Reshaping a nanobody against LpqN

We start with a nanobody modelled against LpqN, a lipoprotein from Mycobacteriaceae. Its CDR2 loop lies across the target's strands and a helix, while CDR3 reaches toward neighboring loops.

The target sequence: MDDPKAPAVKIPVPAGWSTVDKDKLPDYAFEALVYGAPEFAADPPNVVALWSKLSGQVDPRKILELAPGELRNLPNYVPTNAGEAGTLGGHPSYTLGGTFVRGGATRSIAQTTIEVPAPDGLYVLQLNFDGPVAASQVLAAATDEIDRGTTITDPSSS

The starting nanobody: QVQLQESGGGLVQAGGSLRLSCAASGRTDSITAMGWFRQAPGKEREFVAAIRLFLGLTKYVDSVKGRFTISRDNSKNTVYLEMNSLKPEDTAVYYCGAQRYPGLLEFKEDEIDYWGQGTQVTVSS

Predicted complex (target, then binder):
Amino acid sequence: MDDPKAPAVKIPVPAGWSTVDKDKLPDYAFEALVYGAPEFAADPPNVVALWSKLSGQVDPRKILELAPGELRNLPNYVPTNAGEAGTLGGHPSYTLGGTFVRGGATRSIAQTTIEVPAPDGLYVLQLNFDGPVAASQVLAAATDEIDRGTTITDPSSS
Amino acid sequence: QVQLQESGGGLVQAGGSLRLSCAASGRTDSITAMGWFRQAPGKEREFVAAIRLFLGLTKYVDSVKGRFTISRDNSKNTVYLEMNSLKPEDTAVYYCGAQRYPGLLEFKEDEIDYWGQGTQVTVSS
Repeated sequence: MDDPKAPAVKIPVPAGWSTVDKDKLPDYAFEALVYGAPEFAADPPNVVALWSKLSGQVDPRKILELAPGELRNLPNYVPTNAGEAGTLGGHPSYTLGGTFVRGGATRSIAQTTIEVPAPDGLYVLQLNFDGPVAASQVLAAATDEIDRGTTITDPSSS
Repeated sequence: QVQLQESGGGLVQAGGSLRLSCAASGRTDSITAMGWFRQAPGKEREFVAAIRLFLGLTKYVDSVKGRFTISRDNSKNTVYLEMNSLKPEDTAVYYCGAQRYPGLLEFKEDEIDYWGQGTQVTVSS
């Protein structure tokens, strides 16, 4: 996102992970990472980062309260944790994770949602971690590293 | 488990406007994104526009940018496609699609979990 009024976001790339070429990213995905190990080549663990300026029908005071529904409403969702309020890059966040069933296979998923106020409005970052359940330890390590290492810098007003 | 019903198609002259609607029913709490594809006679079905329902992130095919607007009304489980400055090339059956899972990198045809029946849009010169 190159808007000078928008906050700048940098997402670390853990060892073994690589960025997806910008030409291949969908418009709504700010960044995506994939884990390159051969044992997961058919279904790589992935991180998809969504970055948006809130303009819609969701009450800004309820973003962190409502975001977990995207995971909790998945088919056969089983939480691996109760979810946790926190901070990321100095901003309020909520993180949760679990497993669910897609196409008869159990998948591991986690999501961190972060509210980022800026002079021109409220921005929301969502980090979505997804992969086969066999990759759950790889995903958990990446979630910890990315949540701790992601930086959010105030808009360039200089 | 989710049914999608399109409406709003029809015949319009070039330069005119139409508004398509897609209402979702059933287990709609599991849907994360909805969007539109279209298929002209003798052609492959192509992506038109999509919206992520929670935060309203949108995507458009280049040929419709600036002319089409996708929006949602989450209280009605409905998405809309407002089509302006219509051209004969926009003539097609428009299909609504919905997907359930976050983490998808694109709104791709083979990753759509539910499809509508389609609504015809015809733009005369």

All structures and outcomes here are computed, so real binding may differ. Numbering runs sequentially along each chain, without an antibody scheme.

In CDR2, Phe54 rests on target Val58, Leu66, Ala67 and Glu70, with the binder's Leu55 and Leu57 on nearby strands. In CDR3, Tyr101 meets target Phe100 and Arg102. Every change is made in the nanobody, on the best version so far, our working design.

We begin with Phe54Trp/Tyr101Gly/Leu105Arg, replacing both those rings and a leucine that grazes target Pro26 and Tyr28. It ranks far lower and has no reliable placement. Enlarging one ring while deleting the other may spoil the fit.

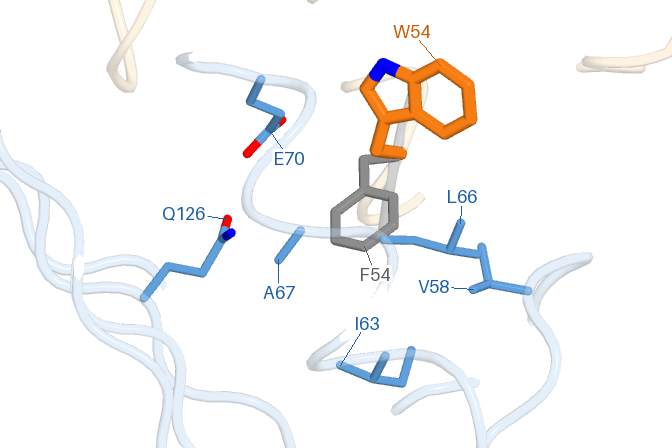
Phe54Trp is overlaid on the earlier pose near target Val58, Leu66 and Glu70, with the old side chain gray, the new orange and the target blue. These views use one predicted model apiece and draw its polar contacts as dashes; a bond that most other predictions lack is treated as absent in the text.

Thr58Pro/Pro102Thr/Leu105Lys alters a threonine without a steady partner, a proline against target Leu74, and the same leucine. Predicted affinity falls. The pose is uncertain; adding and removing prolines could disturb both loops.

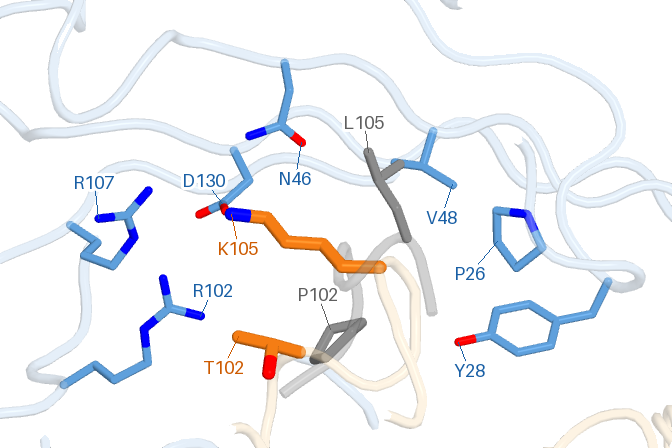
Leu105Lys and Pro102Thr are overlaid on the earlier pose near target Pro26, Tyr28 and Arg102.

Ser30Asp/Tyr101Phe changes a serine brushing target Asn73 and removes the hydroxyl from the ring beside target Phe100. This is predicted to be very damaging. Without a dependable pose, we cannot tell whether the added charge or the missing hydroxyl matters.

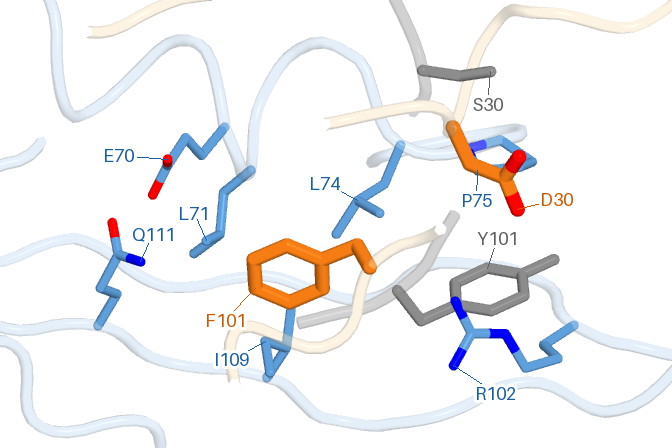
Tyr101Phe and Ser30Asp appear with target Glu70, Leu74 and Arg102.

In Arg52Thr/Thr58Ser/Arg100Tyr, the original Arg52 touches target Tyr28 and Leu50 and pairs with Glu70, while Arg100 skims target Leu74 and Pro75. The ranking is about level, so we keep the start. Thr52 has no steady partner, Ser58 grazes target Tyr28, and Tyr100 leans on target Pro75. The salt bridge may be dispensable, or its loss offset.

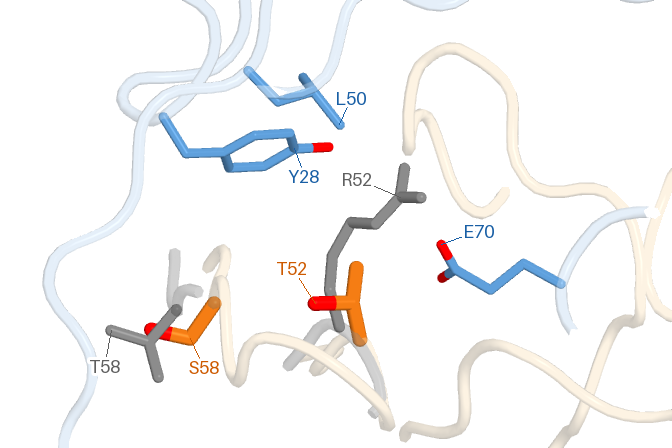
Arg52Thr and Thr58Ser appear with target Tyr28, Leu50 and Glu70.

Arg27Ser/Leu55Arg/Lys59His replaces an unengaged arginine, the leucine on target Val124 and Gln126, and a lysine against target Asp27. Predicted affinity falls steeply, and no trustworthy pose emerges. Burying a charge at position 55 is one possible cost.

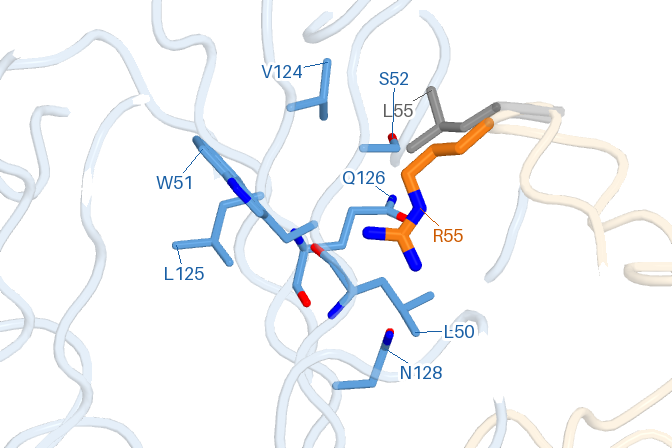
Leu55Arg is overlaid on the earlier pose near target Ser52, Val124 and Gln126.

Phe54Asn/Leu104Met exchanges the ring on the target helix and a leucine with no stable contact. It is far inferior by the score. Placement is unreliable, plausibly because small, polar asparagine cannot cover that greasy patch.

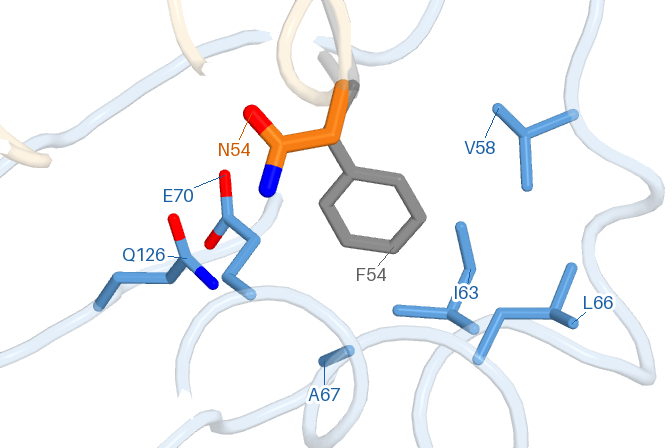
Phe54Asn is overlaid on the earlier pose near target Val58, Leu66 and Ala67.

Arg52Tyr/Phe54Leu/Leu57Pro revisits the salt bridge and the ring, along with the leucine touching target Tyr28, Leu50 and Ser52. It ranks much lower, with no convincing pose. Reduced packing or proline's backbone constraint could be responsible.

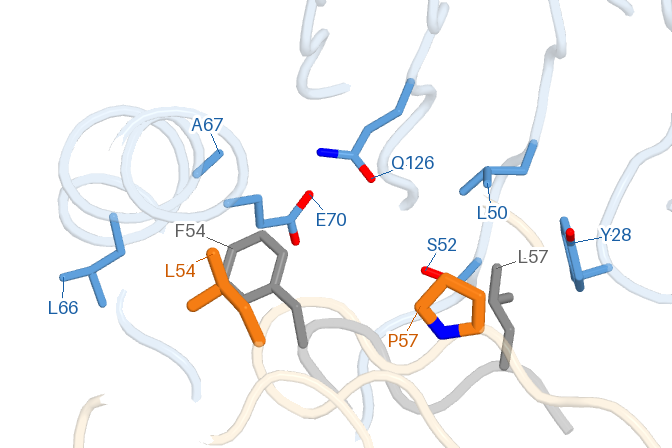
Phe54Leu and Leu57Pro appear with target Tyr28, Leu50 and Leu66.

Ser30Ile/Thr32Asn/Leu105Trp changes loosely engaged residues: Ser30 near target Asn73, Leu105 near target Pro26 and Tyr28, and Thr32 without a partner. It ranks higher and becomes the working design. Asn32 now meets target Glu70, and Leu55 adds target Ser52. Ile30 still only grazes the target and Trp105 has no steady contact, so Asn32 is a plausible, unproven contributor.

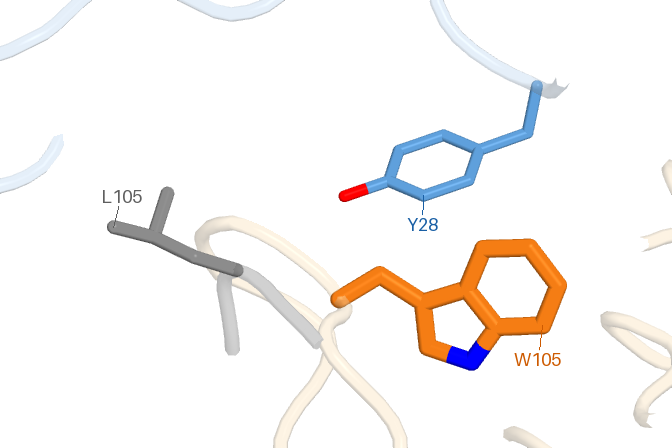
Leu105Trp appears near target Tyr28, with the old binder overlaid on the new pose.

Leu57Pro/Leu104Trp replaces the leucine on the target strands and one now skimming target Tyr28, Asn46, Val48 and Asp130. Predicted affinity falls. Trp104 reaches target Ile109 and Asn128 and makes a backbone hydrogen bond to Tyr28, but Pro57 keeps only target Tyr28. Losing target Leu50 and Ser52 may outweigh the gain.

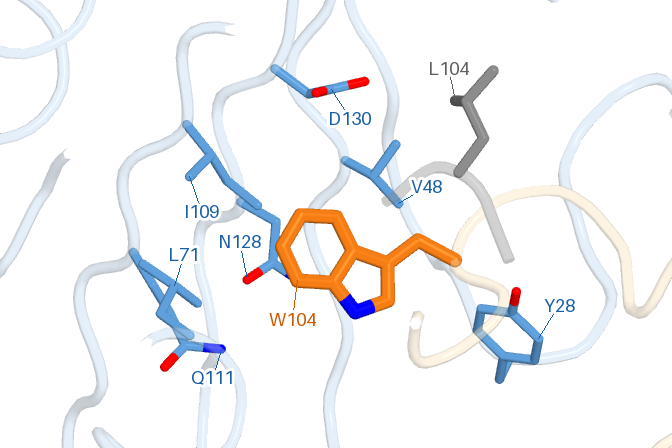
Leu104Trp appears with target Tyr28, Ile109 and Asn128.

Leu104Trp/Asp110Glu/Glu111Asp combines that tryptophan with two acid swaps; Asp110 has no partner, and Glu111 pairs with target Arg102. Predicted affinity rises, and we carry all three forward. Trp104 regains those contacts, adding target Leu71 and a hydrogen bond to Asn128, while Trp105 reaches target Ala32. The acids keep their roles, suggesting that the larger ring helps when Leu57 is intact, though it is never tested alone.

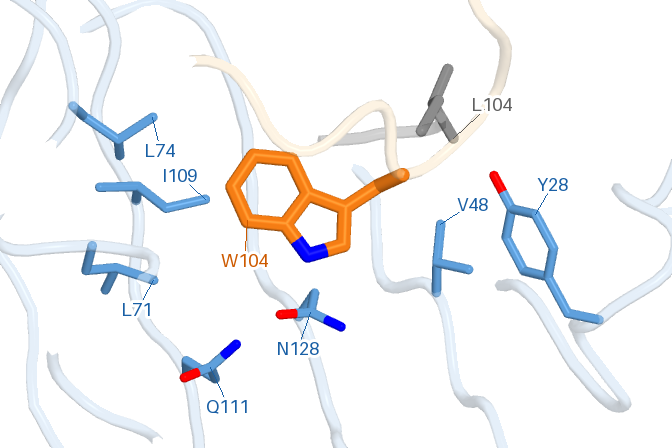
Leu104Trp appears with target Tyr28, Leu71, Ile109 and Asn128.

Phe54Lys/Tyr101His replaces the ring on the helix, now also touching target Ile63, and the tyrosine hydrogen bonded to target Arg102. The design ranks far lower. The pose shifts: Lys54 meets only target Gly69 and Glu70, and Leu55 leaves target Ser52 and Val124, although His101 stays beside target Phe100. Lysine probably suits the hydrophobic patch poorly.

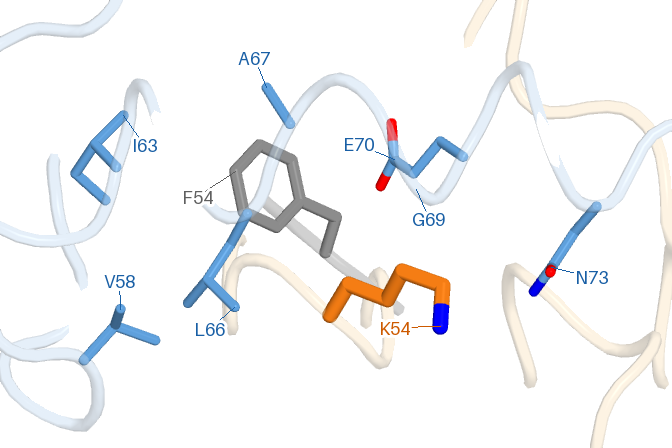
Phe54Lys appears with target Ile63, Leu66, Gly69 and Glu70.

Gln99Ala/Lys108Arg changes a glutamine without steady contacts and a lysine close to the like charge of target Arg102. It is predicted to be advantageous and becomes the working design. Neither new residue engages the target. Tyr101 gains target Ile109 and switches its hydrogen bond from Arg102 to Asp130, Trp104 adds target Val48, and Arg52 loses its salt bridge. Less repulsion or a resettled CDR3 could explain the gain.

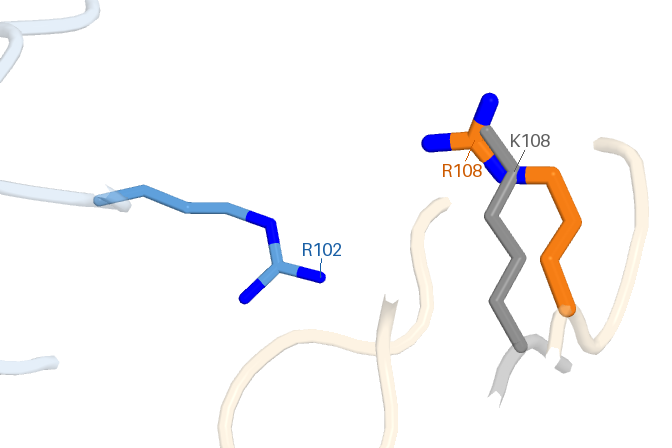
Lys108Arg appears with target Arg102.

Ile30Tyr/Asp111Asn/Asp113Asn alters the residue brushing target Asn73, the acid paired with target Arg102, and an unpartnered acid. Predicted affinity falls sharply. Asn111 offers only a hydrogen bond, the pose moves, and Leu55 and Leu57 lose target Gln126 and Leu50, respectively. Removing negative charge may loosen CDR3's hold.

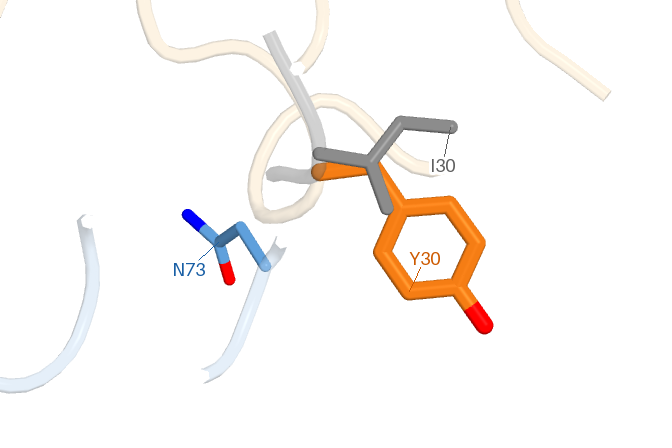
Ile30Tyr appears with target Asn73.

Leu55His/Arg100Trp replaces the leucine on target Ser52, Val124 and Gln126, and an arginine that lies on target Pro75 and bonds to Asn73's backbone. The result is far inferior by the score. His55 hydrogen bonds to target Ser52 and Gln126 but leaves Val124; Trp100 keeps only target Pro75. The new polar bonds apparently cannot repay the losses.

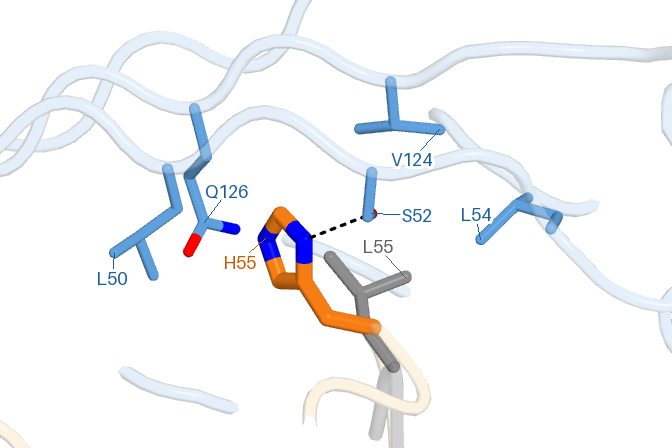
Leu55His appears with target Ser52, Val124 and Gln126.

Arg100Leu/Asp111Ser changes that same arginine and the acid facing target Arg102. It ranks lower. Leu100 retains target Pro75 without the hydrogen bond. Ser111 makes a backbone hydrogen bond to target Arg102, and binder Asp113 takes over the salt bridge, perhaps cushioning the loss.

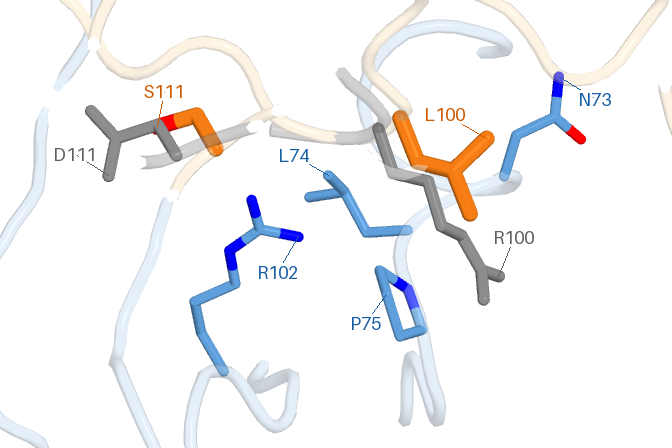
Arg100Leu and Asp111Ser appear with target Asn73, Pro75 and Arg102.

The best design overall carries Ser30Ile/Thr32Asn/Gln99Ala/Leu104Trp/Leu105Trp/Lys108Arg/Asp110Glu/Glu111Asp. It ranks far higher than the start, with a confidently predicted interface.

Its sequence: QVQLQESGGGLVQAGGSLRLSCAASGRTDIINAMGWFRQAPGKEREFVAAIRLFLGLTKYVDSVKGRFTISRDNSKNTVYLEMNSLKPEDTAVYYCGAARYPGWWEFREEDIDYWGQGTQVTVSS

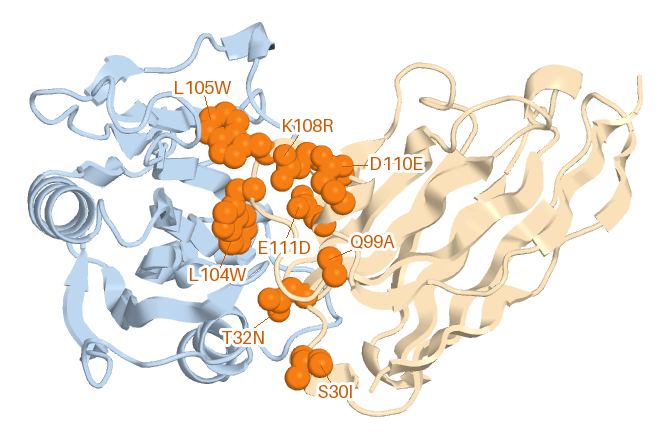
The final complex shows the target in pale blue, the binder in pale orange and the changed side chains as orange spheres.

So what does LpqN want? In CDR2, the predictions favor Phe54 on the hydrophobic patch around target Leu66, with Leu55 on target Val124 and Leu57 on target Tyr28 and Leu50. In CDR3, they favor large aromatics: Tyr101 against target Phe100 and bonded to Asp130, Trp104 over target Val48, Leu50 and Asn128, and Trp105 against target Val20, Pro26 and Ala32. Around these, they favor Asn32 by target Glu70, Arg100 bonded to target Asn73, and an acid at 111 facing target Arg102.

They disfavor replacing the binder's Phe54 or Tyr101, putting polar or charged residues at 55 or proline at 57, and neutralizing 111. Because the changes come in groups, each of these preferences remains an inference.